Engineer: The target is a DUF1902 domain-containing protein from Kribbella: MKLKVRVVHYRCQGRDCWYADIDDADDRQPDDPFWFADGCRTQAEAITAACTQLAVLDQAVAAGTHPRRISETQSRTAAA

The starting nanobody, numbered sequentially along its chain, is: EVQVVESGGGLVQPGGSLRLSCAASGFTTGFADHIIGWYRQAPGNQHERVAIIFDDGFAHYPDSVKGRFTISRDNAKNTGYLQMNSLKSEDTAVYYCATFYYLDSGELDWYWGQGTQVTVSS

A model of the two together, with the target as the first chain:
């Protein structure tokens, strides 16, 4: 499995917002990624969160473990 | 061929210092636009981010290393650095450098080094 990270800038009610997710590069499901963060105030926040989670997910993939999609884990990463 | 290579690891006493280097080569994009991260993994643990530095020089650290570790970059040498001071036994790990950069599609691509061992022991 190859992971794919995207970081997206958008405007929300007159302010800059940033979204990031991690998904399967060969089986993209934009509404059901392995992980996401939305509403970040800066690009740096979104990238930092994604890179932190990427370190965990790359280890799991290298070990032969399939990451769970967010529909399977129900807000595991957002519980903080 | 893209390569990311760490160096500078070793054995050091508690309270000591080490400086790690992360040499990047083979990128078609300018290194100055890259984001550099340092991560560590102790046996039986998941990877932990210990520093990240952005292309504008903004740096971020977790509380566990804040004030002791400093990330920096020398874009002319395509090299990132991690200065580690006041080292503790709990800092013992394999340290990995990663570089992150944008593709034209807006996606982030990344490359890991092979790691360098840091051992803090009396």
């Amino acid at each position: 499995m190859k992971l794919k990270v995207r970081v997206v800038h958008y405007r929300c009610q007159g302010r800059d917002c940033w979204y990031a997710d991690i998904d399967d590069a060969d089986d993209r499901q934009p509404d059901d990624p392995f992980w996401f963060a939305d509403g970040c105030r800066t690009q740096a926040e979104a990238i930092t969160a994604a890179c932190t989670q990427l370190a965990v997910l790359d280890q799991a993939v290298a070990a032969g473990t399939h990451p769970r999609r967010i529909s399977e884990t129900q807000s595991r990463t957002a519980a903080a | 061929e893209v390569q990311v290579v760490e160096s500078g690891g070793g054995l050091v006493q508690p309270g000591g210092s080490l400086r790690l280097s992360c040499a990047a080569s083979g990128f078609t994009t300018g290194f100055a636009d890259h984001i550099i991260g340092w991560y560590r993994q102790a046996p039986g643990n998941q990877h932990e981010r210990v520093a990240i530095i952005f292309d504008d020089g903004f740096a971020h650290y977790p509380d566990s290393v804040k004030g002791r570790f400093t990330i920096s970059r020398d874009n002319a040498k395509n090299t990132g650095y991690l200065q580690m001071n006041s080292l503790k036994s709990e800092d013992t790990a394999v340290y990995y450098c990663a570089t992150f950069y944008y593709l034209d599609s807006g996606e982030l691509d990344w490359y890991w080094g092979q790691g360098t061992q840091v051992t803090v022991s009396s």

Analyst: All structures and effects on binding here are computed predictions, not measurements.

Engineer: Does I35L, in the binder's CDR1, reduce its affinity for the target?

Analyst: No, predicted affinity stays about the same, so I35 is kept. Both side chains rest against target I47, which seems to accept either shape. Elsewhere, binder Y102 and G106 gain hydrogen bonds to the backbone of target V7, while Y102 loses its bond to target Q43 and binder I52 leaves target T48.

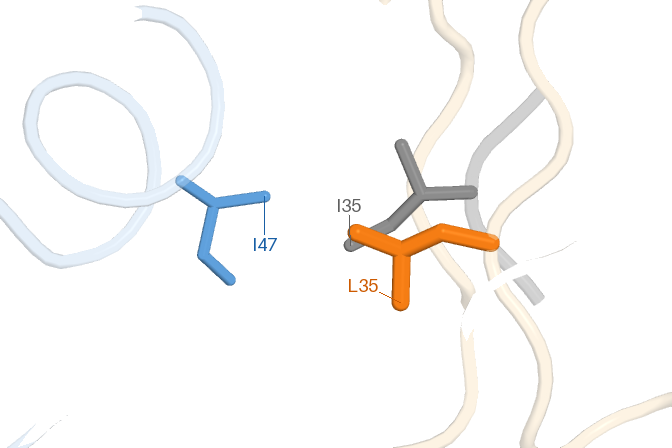
I35L beside target I47, with the old side chain gray, the new one orange and the target's residues blue. In every panel, a dashed line is a polar contact in that particular model; the description keeps to bonds found in a majority of the models.

Engineer: Does W110K, in CDR3, reduce how well the binder holds on?

Analyst: Yes, the predicted hold is weaker. The tryptophan lies against target L3, V5 and L54 and hydrogen-bonds to target D58. With lysine, no reliable binding arrangement emerges. Its charge could complement D58, but a thin, flexible chain probably cannot cover that hydrophobic patch.

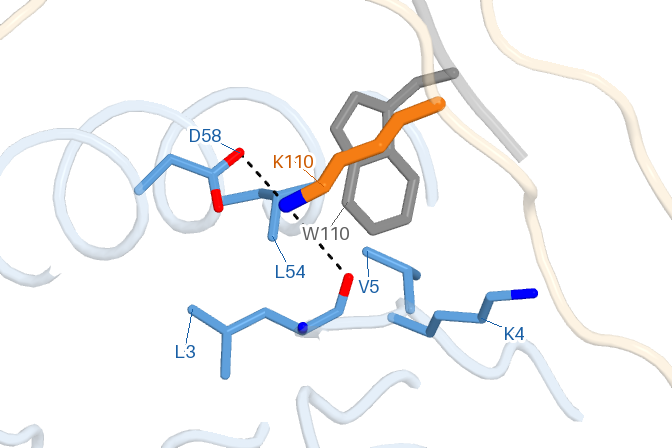
W110K with target L3, V5, L54 and D58.

Engineer: Would E107R, also in CDR3, make binding worse or better?

Analyst: Worse, by the prediction. The glutamate forms a salt bridge with target K4, and the mutant cannot be placed with confidence. Arginine would put a positive charge beside that lysine, likely turning attraction into repulsion.

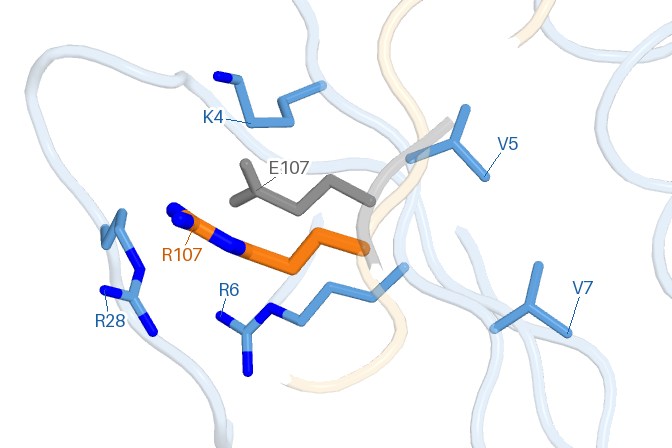
E107R with target K4, V5, R6, V7 and R28.

Engineer: Does T29Y, in CDR1, lower the affinity?

Analyst: No, it raises predicted affinity, and this becomes the best design so far. Neither residue makes lasting contact with the target. Binder Y102 trades its hydrogen bond to target Q43 for packing against target V7 and a bond to its backbone, and binder G106 also bonds to that backbone. The same shifts accompany I35L without a benefit, so the contacts don't fully explain the gain.

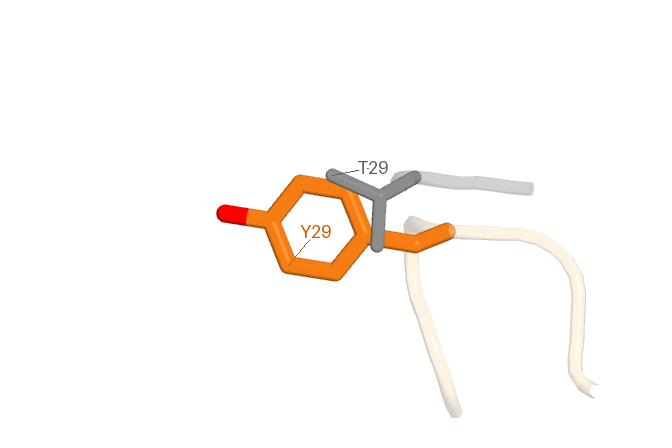
T29Y, with no target residue near enough to be drawn.

Engineer: With T29Y carried forward, does E107M loosen the binder's hold?

Analyst: Yes, the modelled hold is reduced. Methionine lies along target K4 and R6 but cannot form the salt bridge to K4. Together with E107R, this suggests that the negative charge itself is useful beside this basic stretch of strand.

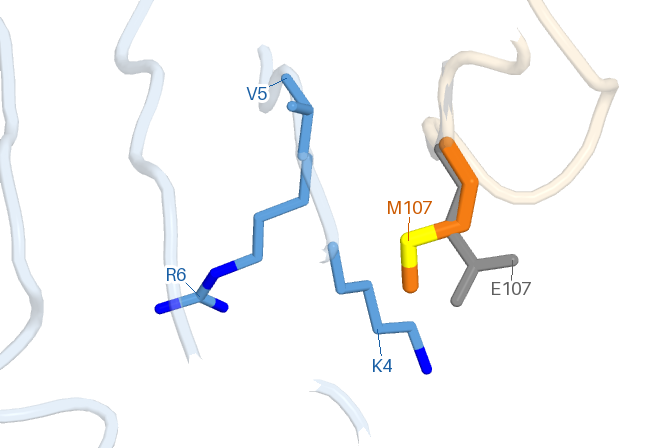
E107M with target K4, V5 and R6.

Engineer: Hypothetically, would W110S make this a worse binder or a better one?

Analyst: Worse, as computed, and its position on the target becomes uncertain. Serine can form hydrogen bonds, but it is probably too short to reach target D58, and it offers almost no nonpolar surface to target L3, V5 and L54.

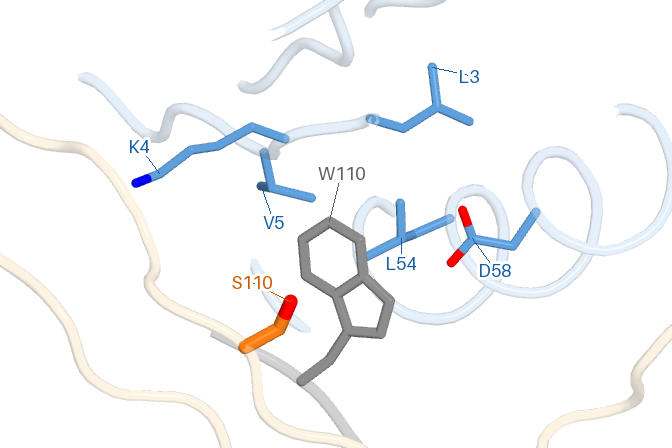
W110S with target L3, V5, L54 and D58.

Engineer: Does I52G, in CDR2, reduce the affinity?

Analyst: Yes, predicted affinity falls sharply. The isoleucine sits against T48 on the target's helix, and with glycine there is no dependable model of the complex. Removing the side chain likely leaves a gap and may also make the binder's own strand more flexible.

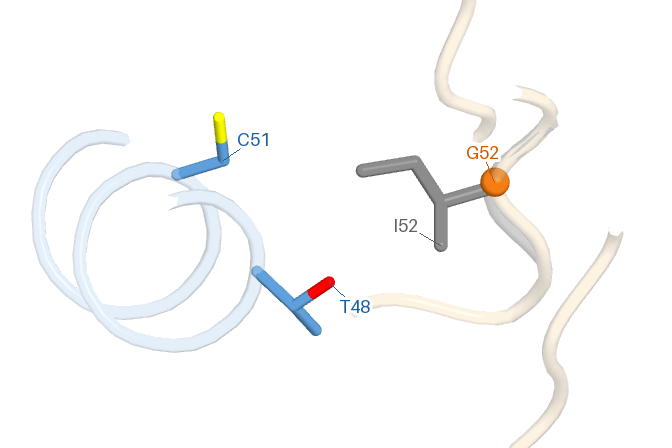
I52G with target T48 and C51.

Engineer: Does F54I, further along CDR2, weaken the grip on the target?

Analyst: Yes, the grip is expected to weaken. Isoleucine touches target A44 and I47, just as phenylalanine does, and binder I52 and F100 even gain contact with target C51 and L54, respectively. The contacts don't account for the loss, though a flat ring may cover this end of the helix better than a branched chain.

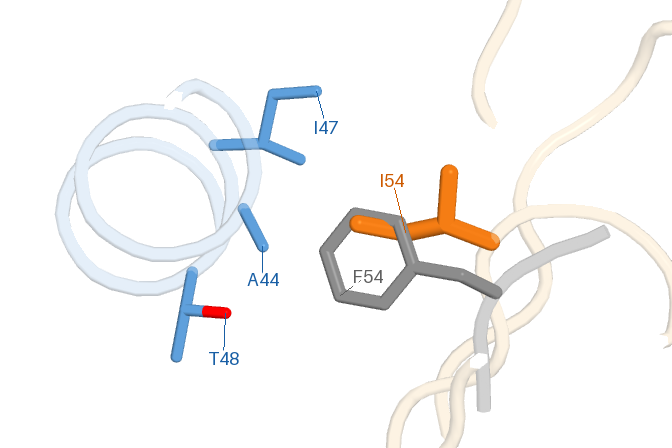
F54I with target A44, I47 and T48.

Engineer: Would I52Y leave the binder worse off or better?

Analyst: Far worse in the prediction, with no trustworthy placement on the target. Where isoleucine fits against target T48, there may be too little room for a long, rigid aromatic side chain.

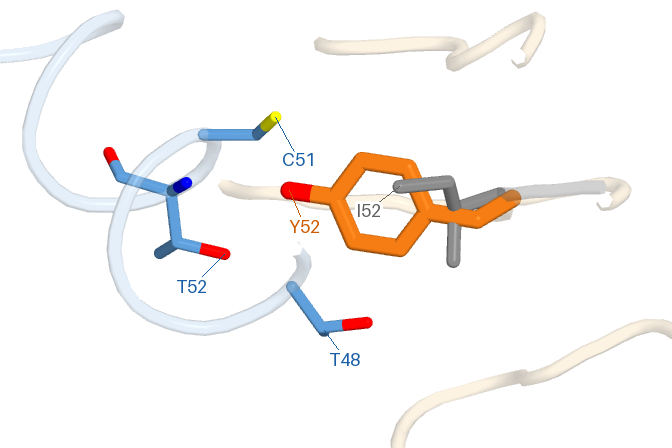
I52Y laid onto the earlier design's pose, with target T48, C51 and T52.

Engineer: Does F100P, in CDR3, cost the binder affinity?

Analyst: Yes, the predicted loss is large. The phenylalanine covers C51 on the target's helix, and the mutant has no convincing bound arrangement. Proline removes the ring, restricts the backbone and lacks an amide hydrogen, so it could disturb both the contact and the base of the loop.

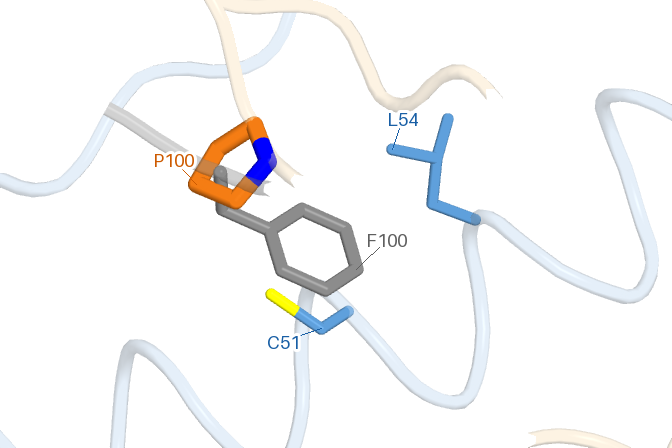
F100P laid onto the earlier design's pose, with target C51 and L54.

Engineer: Does L108Y, in the same loop, reduce how well the binder holds on?

Analyst: Yes, the computed hold is much weaker. The leucine nestles against target V5, and their backbones share a hydrogen bond, as neighbouring strands do. With tyrosine the binding geometry is unresolved. Its backbone could make the same bond, so the likely problem is a bulkier side chain pushing the chains apart.

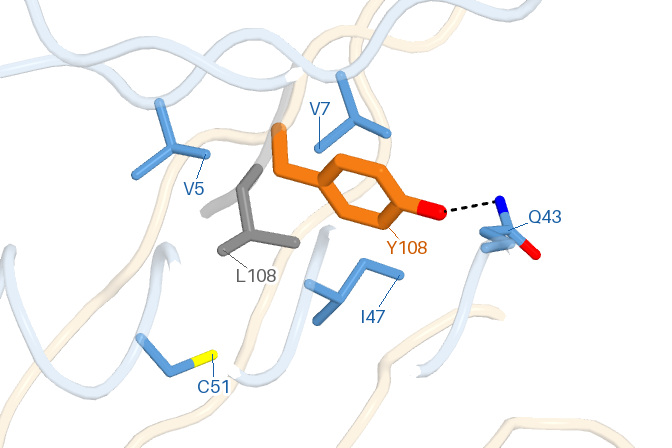
L108Y with target V5, V7, Q43, I47 and C51.

Engineer: Hypothetically, would I52R make binding worse or better?

Analyst: Far worse, as modelled, and the binder cannot be reliably positioned. Arginine replaces a compact hydrophobic contact against target T48 with a long, charged chain, which would probably be hard both to fit and to bury.

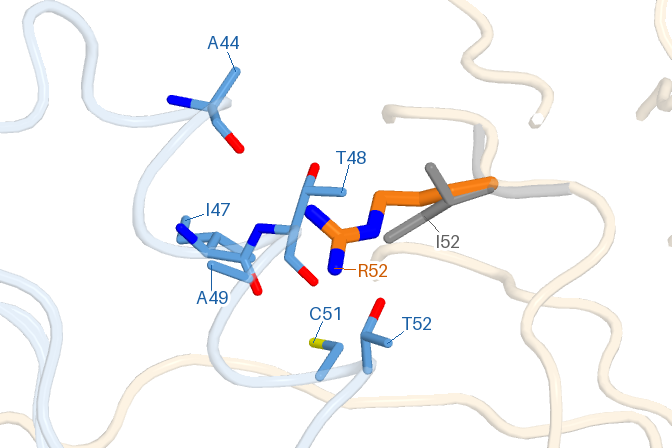
I52R laid onto the earlier design's pose, with target A44, I47, T48, C51 and T52.

Engineer: Does G106F, in CDR3, reduce the affinity?

Analyst: Yes, it greatly reduces predicted affinity. The glycine's backbone hydrogen-bonds to that of target V7, while the mutant gives no credible complex. Glycine can adopt backbone angles that other residues resist, so phenylalanine may distort the loop or simply crowd the target's strand.

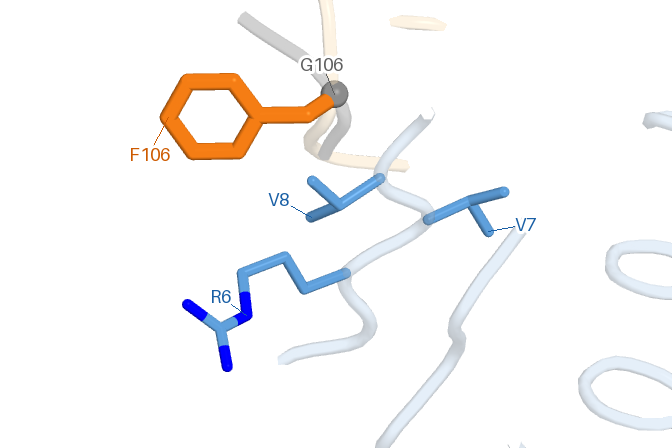
G106F with target R6, V7 and V8.

Engineer: Does W110F loosen the hold?

Analyst: Yes, the predicted hold is far weaker, and how the mutant would sit is unclear. Phenylalanine is aromatic, but it offers less surface to target L3, V5 and L54 and lacks the ring NH that bonds to target D58. Taken with lysine and serine, this suggests the site needs tryptophan's combination of breadth and a hydrogen-bond donor.

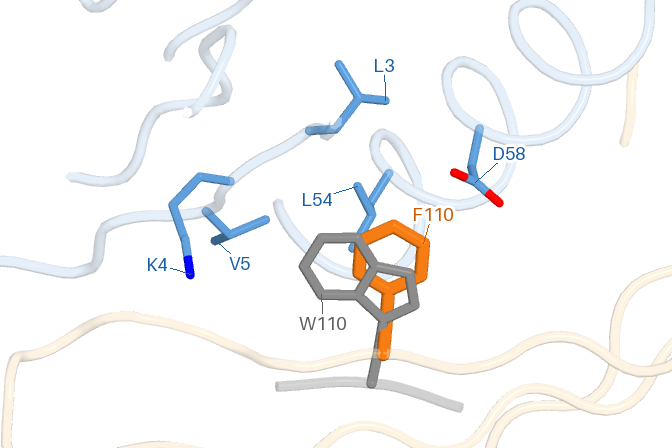
W110F with target L3, V5, L54 and D58.

Engineer: Would Y102L, in CDR3, make this binder worse or better?

Analyst: Far better, by the prediction, so T29Y/Y102L is the best design so far. Tyrosine leans on target V7 and hydrogen-bonds to its backbone. Leucine gives up that bond but touches both V7 and target Q43, spanning strand and helix. Binder H47 also loses a hydrogen bond to target Q59. A better fit of the smaller, nonpolar side chain plausibly outweighs those losses.

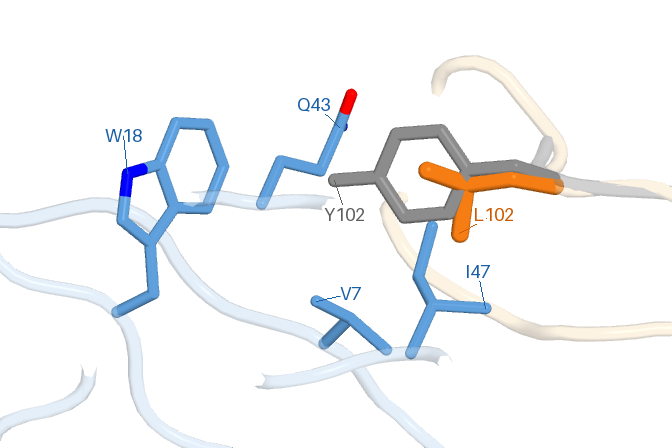
Y102L with target V7, W18, Q43 and I47.

Engineer: On that background, does H60D, in CDR2, lower the affinity?

Analyst: No, predicted affinity rises, making T29Y/H60D/Y102L the best design so far. Histidine and aspartate both only graze target T48, while nearby binder F58 gains contact with target A44. The effect may be indirect, through the seating of CDR2, since the aspartate's own contacts don't explain it.

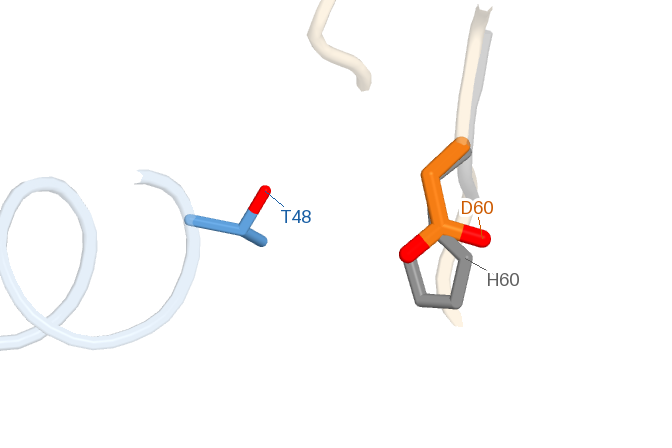
H60D with target T48.

Engineer: Does adding H34T, in CDR1, weaken the binder's hold?

Analyst: No, the modelled hold is essentially unaffected, and H34 stays. Neither histidine nor threonine consistently touches the target, which fits the lack of an effect.

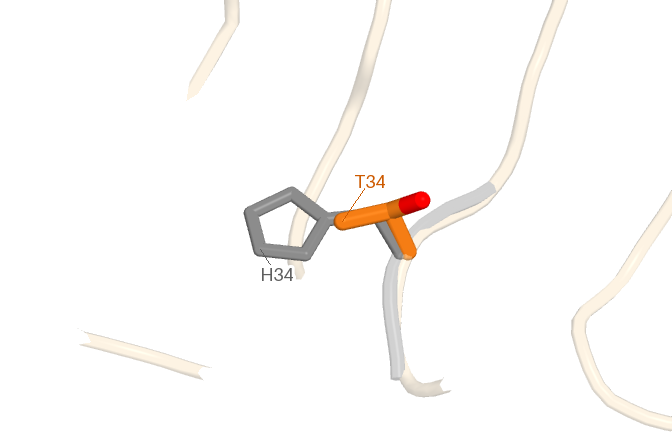
H34T, with no target residue near enough to be drawn.

Engineer: Hypothetically, would I52N worsen binding or improve it?

Analyst: It is predicted to worsen it. Asparagine is close to isoleucine in size but polar, and it only brushes target T48. Binder R49 also loses its hydrogen bond to target T52. Alongside glycine, tyrosine and arginine, this points to a need for both moderate size and hydrophobicity here.

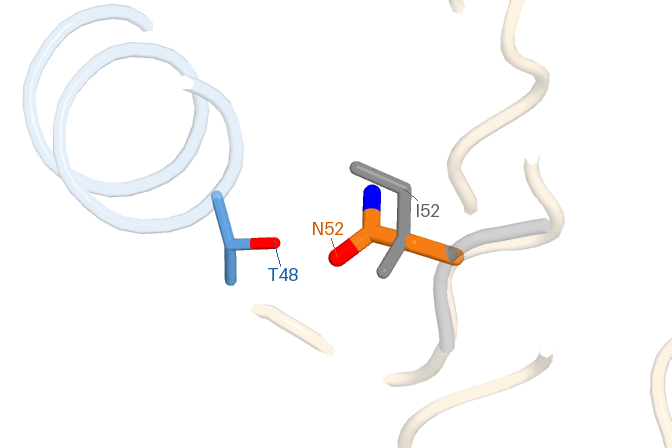
I52N with target T48.

Engineer: Does L102N reduce the binder's affinity?

Analyst: Yes, computed affinity drops, so leucine stays. Its packing against target V7 and Q43 gives way to glancing contact with target Q43 and I47. Being smaller than tyrosine is apparently not the whole story, and leucine's nonpolar surface probably matters too.

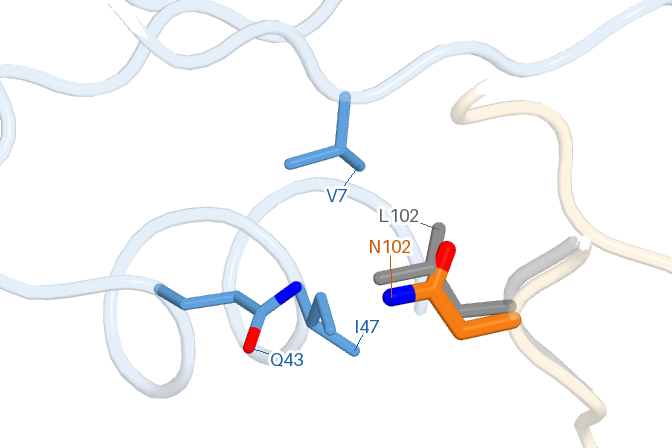
L102N with target V7, Q43 and I47.

Engineer: Which design is best overall?

Analyst: T29Y/H60D/Y102L, which is predicted to bind far better than the start and has a confidently modelled interface: EVQVVESGGGLVQPGGSLRLSCAASGFTYGFADHIIGWYRQAPGNQHERVAIIFDDGFADYPDSVKGRFTISRDNAKNTGYLQMNSLKSEDTAVYYCATFYLLDSGELDWYWGQGTQVTVSS

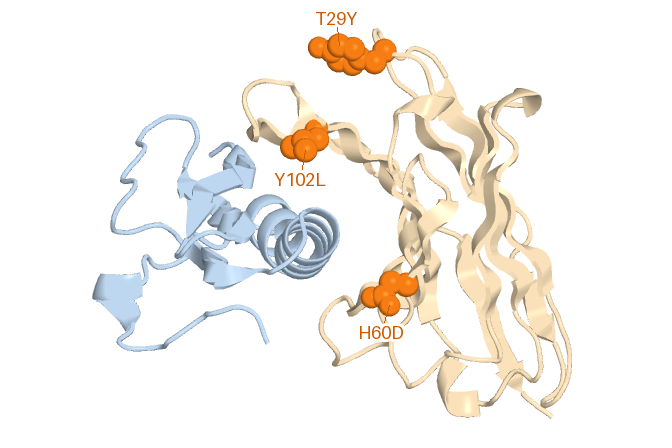
The whole final complex, with the target pale blue, the binder pale orange and the side chains of T29Y/H60D/Y102L as orange spheres.

Engineer: What does this target want from a binder?

Analyst: The predictions favor a binder that pairs with the target's strand and covers the neighbouring helix. Along the strand, binder G106 and L108 make backbone hydrogen bonds to target V7 and V5, and binder E107 supplies a negative charge for target K4. Between strand and helix, the binder does best with a compact, nonpolar leucine at 102 and with tryptophan at 110, which covers target L3, V5 and L54 while bonding to target D58.

Against the helix, the predictions favor a medium-sized hydrophobic residue at binder position 52 and phenylalanines at 54 and 100, with isoleucine or leucine at 35. The binder's framework takes part too, although no mutant tests it: Y39, Q46 and H47 provide packing, and R49 and W112 hydrogen-bond to target T52 and D58. Binder Y29 and D60 are also favored, apparently for indirect reasons.

The changes to avoid in the binder are removing or reversing the charge at 107, putting aromatic bulk at 106 or 108, replacing W110 even with phenylalanine, and making 52 tiny, bulky or polar. The predictions also disfavor isoleucine at 54, proline at 100 and asparagine at 102.